The target is mouse Cystatin-D: KQVVLGGVEPADPKDKEVQKVVKFAVRTYNDMDNDLYLSKPIRLMSASQQVVAGKNYYLKIELGRTTCTKTESNLVDCPFNEQPDQQKRVICNFQINVAPWLNKMSMTNFNCYNF

The starting nanobody, numbered sequentially along the chain, is: EVQLVESGGGVVQPGGSLRLSCAASGFTSSYSPSYWYRQAAGIERELIASINRGGSTAYVDSVKGRFTISRDNSENTMYLQMNSLRAEDTGLYYCARKVIPMENGAIPAKGATTYWGQGTLVTVSS

Predicted starting complex, target first:
Amino acid sequence: KQVVLGGVEPADPKDKEVQKVVKFAVRTYNDMDNDLYLSKPIRLMSASQQVVAGKNYYLKIELGRTTCTKTESNLVDCPFNEQPDQQKRVICNFQINVAPWLNKMSMTNFNCYNF
Amino acid sequence: EVQLVESGGGVVQPGGSLRLSCAASGFTSSYSPSYWYRQAAGIERELIASINRGGSTAYVDSVKGRFTISRDNSENTMYLQMNSLRAEDTGLYYCARKVIPMENGAIPAKGATTYWGQGTLVTVSS
């Protein structure tokens, strides 16, 4: 059975590079989002990878608003906001390219929707 | 070389109005969220308002309906119109801009940098 170059394959959530890509996706979401509050992952819904020029990661992440504002870069131990009128959850699809031999990572596409 | 300068602070009576300005210089054409913060004596700095490149705004409850954040893209200047001022609005007001880099249509892992002004003092007293 031949391996097809550039095929989309599952990515292991426990892999250290996948964990770094997830952290980057979340940080980028918080940087771009207009909300006054930080969001953090509720769950990683799916992760896929594809060999291209480097490697592409395709992540689907459910994010929830926390009780912490975007005051400084301090993100330590921000619980989810559990008040029904202040809860906010989104599902985001992220596309991230990684060139590990250059230690480079970039977000090439993302979109998010409320559910 | 990159600089944010606030102006427009002063002393005003309760119920009065002030308009703060935040002039930016040395920034490239990068567009990202901009913020107003305030700090009263003995209290930690409080985020009060934000505006993104697309013009979407957000406010904390304590200023909603009284304060308006806006921006003049041609002058690279951000404003905070403060109406119906109260004694508890007294404090040092800071503007901040978060710069999100773009390289070849993509957002690099380097991430955003936040720049701060030095603040302008607003005193609300009779």

Every structure and every effect on binding described here comes from computation, not from experiment.

The first round pairs S30D in CDR1 with K110V in CDR3. Neither Ser30 nor Lys110 keeps a steady contact with the target. Computed binding is essentially unchanged, and the starting design remains the current lead. The new side chains find no partner either. Elsewhere, binder Asn52 adds a backbone hydrogen bond to target Asn34 and binder Glu103 a salt bridge to target Lys104, without evident benefit.

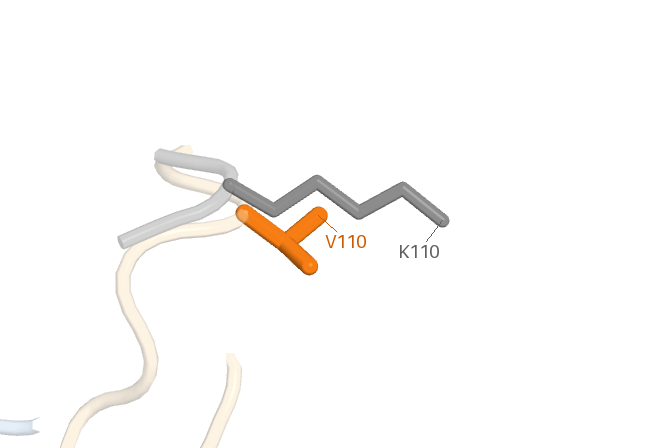
K110V is shown with the old side chain gray and the new one orange; target residues, blue in close-ups, are too distant to appear here. Each close-up shows one of several predicted models, with close polar atoms joined by dashes; only those that persist from model to model count as bonds in the text.

Next come I100Y and A106M, both in CDR3. Ile100 rests against Asp31 and Met32 on the target's helix, and Ala106 against Thr108 on a target strand. Computed binding goes down sharply, and the pair is dropped. The nanobody can no longer be placed reliably, so there are no new contacts to interpret. Both replacements are larger and crowding is plausible, but either could be responsible.

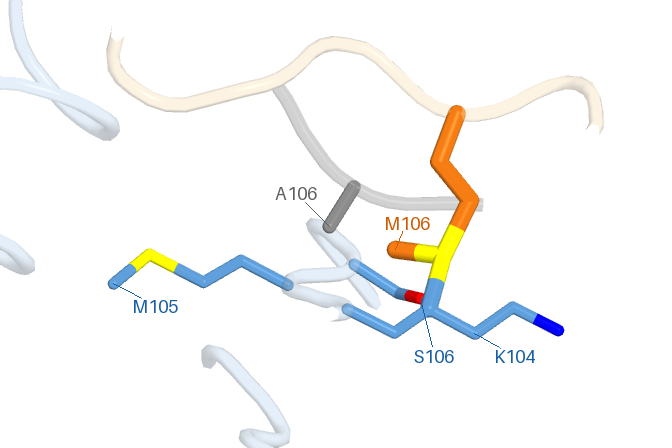
A106M is shown near target Lys104, Met105 and Ser106, with the earlier binder superposed on the new pose.

I100H then changes only the isoleucine lying against target Asp31 and Met32. This is predicted to weaken binding greatly, and Ile100 stays. Again the model finds no trustworthy pose. A flat, polar ring is probably a poor substitute for a branched aliphatic group beside methionine, which suggests that tyrosine could have been enough to cause the previous loss.

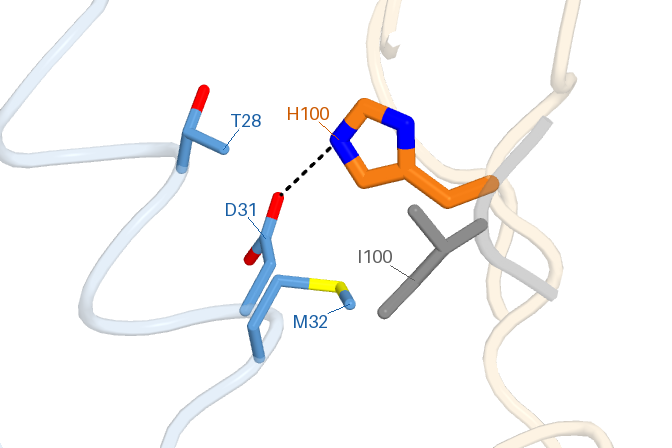
I100H is shown with target Thr28, Asp31 and Met32.

I107V trims one carbon from a CDR3 residue that touches target Thr28 and Met32 while its backbone hydrogen-bonds to that of target Met107. Computed binding goes down, so the isoleucine is retained. Valine keeps the backbone bond and Thr28 but no longer reaches Met32. That lost hydrophobic packing is the likely cost, and new hydrogen bonds elsewhere, to target Asn34 and Gln86, do not repay it.

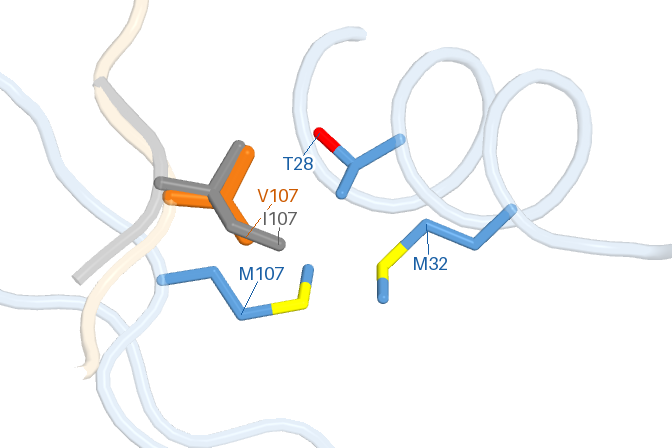
I107V is shown with target Thr28, Met32 and Met107.

In CDR2, T57L replaces a threonine that only grazes target Asn34. Computed binding probably goes down, and the mutation is set aside. Leu57 makes a backbone hydrogen bond to Asn34, and binder Glu103 pairs with target Lys104, so the contacts do not explain a loss.

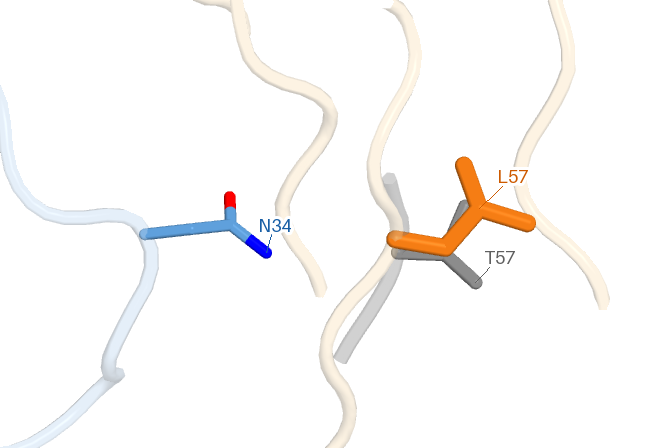
T57L is shown beside target Asn34.

The following round combines S30D, at a position free of steady contacts, with A109D. Ala109, in CDR3, lies against target Phe24 and Met105 and shares a backbone hydrogen bond with the latter. The pair is predicted to strengthen binding and becomes the current lead. Asp109 preserves those contacts and adds a salt bridge to target Arg27, while binder Asp61 gains a hydrogen bond to target Gln86. Since Asp30 still has no partner, the new charge pair is the likeliest explanation, although A109D is not tested alone.

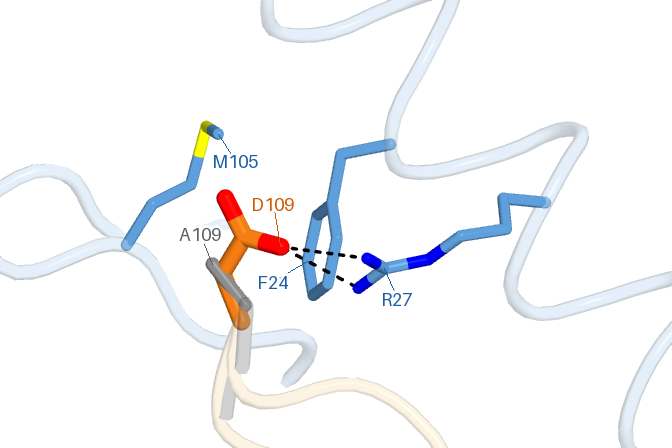
A109D is shown with target Phe24, Arg27 and Met105.

S50Q and I107W are made together on this background. Ser50, in CDR2, hydrogen-bonds to the backbone of target Asn34, and Ile107 sits against target Thr28 and Met32. Computed binding goes down steeply, and neither is kept. The predicted pose is too uncertain to read. Tryptophan may be too bulky beside the helix, or glutamine too long for serine's hydrogen bond; this round cannot separate the two.

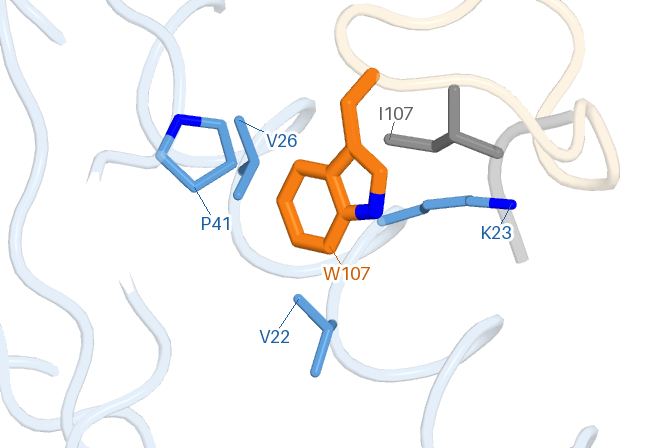
I107W is shown near target Val22, Lys23, Val26 and Pro41, with the earlier binder superposed on the new pose.

Another pair is A58I and D109M. Ala58, in CDR2, touches target Leu36, while Asp109 engages target Phe24, Arg27 and Met105. Computed binding holds about level, and the current lead stands. Ile58 spreads across target Asn34, Asp35 and Leu36. Met109 gives up the salt bridge and Phe24, but retains Met105 and makes a backbone hydrogen bond to Arg27. Binder Tyr31 also settles against target Met32 and Phe110. Added packing may offset the lost charge pair, or that pair may matter less than it seemed.

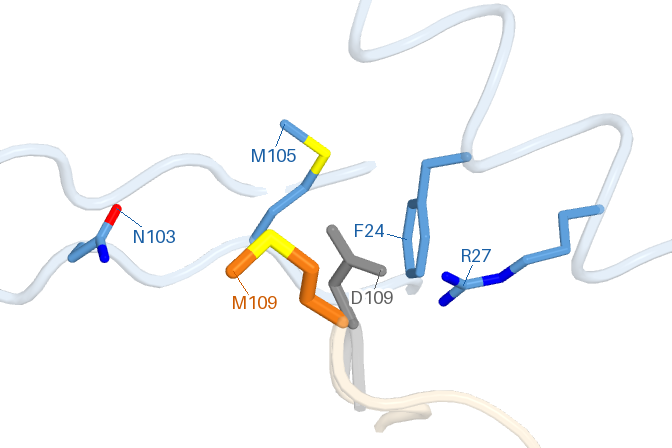
D109M is shown with target Phe24, Arg27, Asn103 and Met105.

P108M replaces a CDR3 proline that merely brushes target Phe24, Met105 and Ser106. Computed binding goes up, making this the current lead. Met108 lies along target Lys104 and Ser106, though binder Ala112 loses its contact with target Asp31. The new packing may help. So may removing proline's constraint between binder residues 107 and 109, both of which pair their backbones with the target strand.

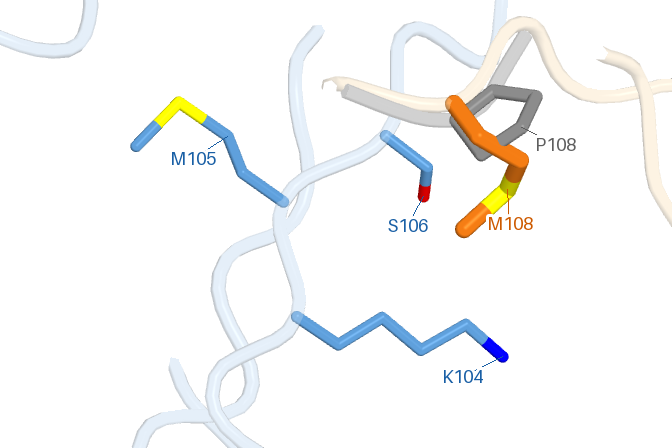
P108M is shown with target Lys104, Met105 and Ser106.

M108P and D109A restore two starting residues, replacing the methionine on target Lys104 and Ser106 and the aspartate paired with target Arg27. Together they are predicted to weaken binding, so Met108 and Asp109 remain. Proline makes only glancing contacts, and alanine has a backbone hydrogen bond to Arg27 but no salt bridge. Binder Ser50 and Ser56 also lose their hydrogen bonds to target Asn34. This fits the earlier gains without showing how the loss is divided.

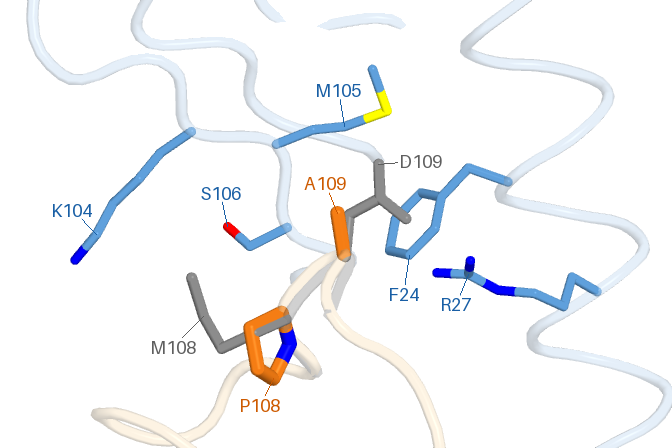
M108P and D109A are shown with target Phe24, Arg27, Lys104, Met105 and Ser106.

A106Y puts an aromatic ring where alanine meets target Thr108. There is little change in computed binding, and Ala106 is kept. Tyrosine touches target Met107 as well as Thr108, so there appears to be room here but no reward for filling it. That tolerance points further toward I100Y as the trouble in the second round.

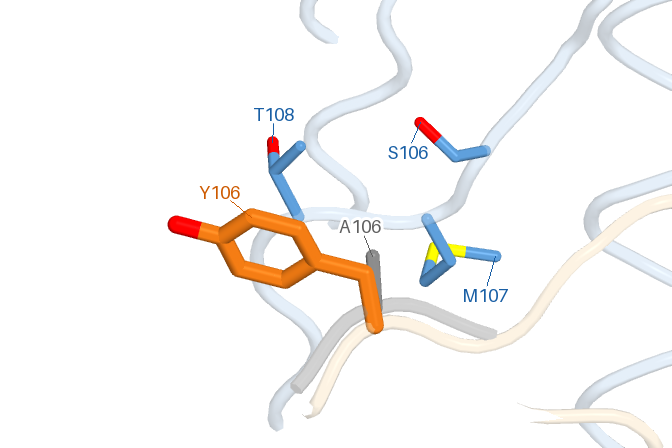
A106Y is shown with target Ser106, Met107 and Thr108.

With M108I, a branched side chain replaces the methionine lying along target Lys104 and Ser106. Computed binding stays about the same, and the current lead keeps methionine. Isoleucine only skims target Phe24, Met105 and Ser106. Because methionine's packing can go at so little cost, the earlier gain more likely reflects the removal of proline.

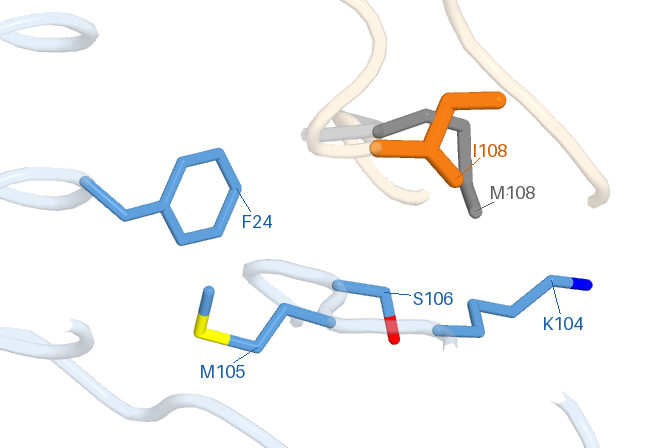
M108I is shown with target Phe24, Lys104, Met105 and Ser106.

The next round joins P33V in CDR1 to R53S in CDR2. Pro33 lightly touches target Asp31 and Met32, and Arg53 has no stable partner. Computed binding goes up, and both mutations enter the current lead. Val33 rests against target Asn34, binder Tyr31 gains a hydrogen bond to the backbone of target Met32, and Ser53 makes no steady contact. CDR1 may sit better without its proline, but a contribution from losing the arginine cannot be excluded.

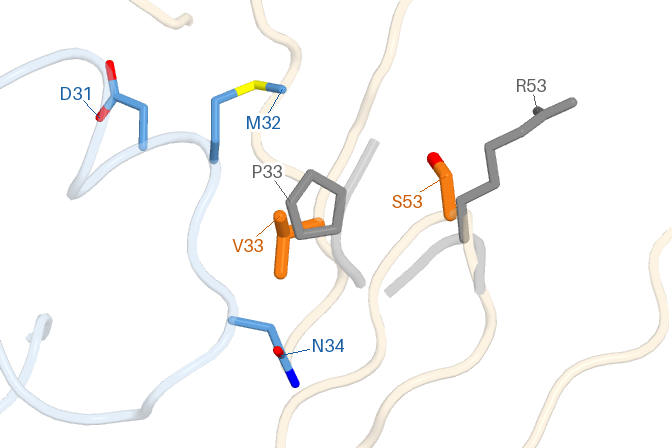
P33V and R53S are shown with target Asp31, Met32 and Asn34.

T57H and A112N follow. Thr57 grazes target Asn34, and Ala112, in CDR3, is back against target Asp31 in the current lead. The combination is predicted to weaken binding and is discarded. His57 remains peripheral, while Asn112 adds a hydrogen bond to Asp31. The framework gains polar contacts with target Lys70 and Glu72, but binder Tyr37 loses its packing against target Thr71, as does binder Ile107 against target Met107. The nanobody may have shifted, trading close packing for less useful polar bonds.

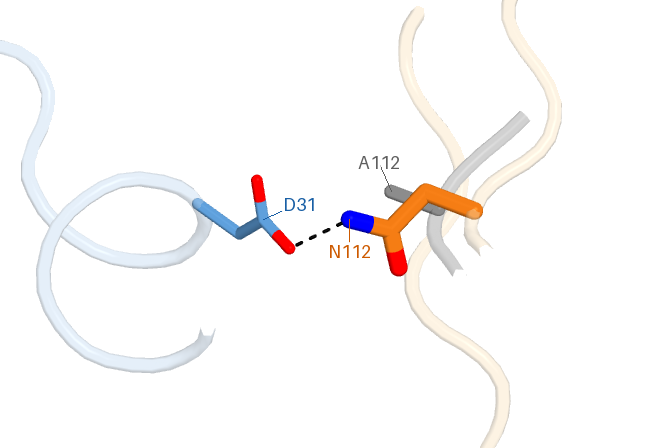
A112N is shown beside target Asp31.

Y59I changes a CDR2 tyrosine that just reaches target Leu36. Computed binding hardly moves, and Tyr59 stays. Isoleucine is equally marginal, suggesting that this side chain contributes little, and the contact between binder Tyr37 and target Thr71 disappears without clear cost.

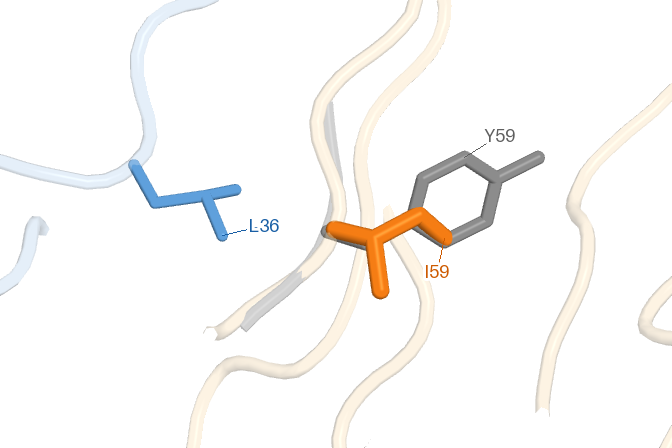
Y59I is shown beside target Leu36.

The best design carries S30D, P33V, R53S, P108M and A109D. It has a confidently modelled interface and is predicted to bind far better than the starting nanobody.

Its sequence is: EVQLVESGGGVVQPGGSLRLSCAASGFTSDYSVSYWYRQAAGIERELIASINSGGSTAYVDSVKGRFTISRDNSENTMYLQMNSLRAEDTGLYYCARKVIPMENGAIMDKGATTYWGQGTLVTVSS

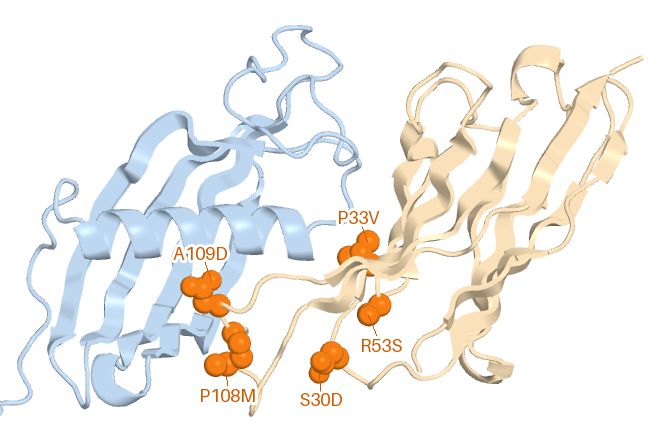
The final complex is shown with the target pale blue, the binder pale orange and the side chains that differ from the start as orange spheres.

Against Cystatin-D, the predictions favor a CDR3 that packs against the target's helix while pairing its backbone with target Met105 and Met107. Binder positions 100 and 107 do best with isoleucine against target Met32. Position 108 takes methionine or isoleucine in preference to proline, and aspartate at 109 complements target Arg27, although methionine serves about as well alongside A58I. On the target's loop, binder Ser50 and Ser56 hydrogen-bond to Asn34, and binder Leu47, Ala58 and Val60 cover Leu36. Binder Val33, favored together with Ser53, adds packing against that same loop.

The predictions argue against rings at binder position 100, shortening Ile107, and the pairs S50Q with I107W and T57H with A112N. Extra bulk at binder position 106 brings little, and additional hydrogen bonds are no reliable substitute for a close aliphatic fit around target Met32.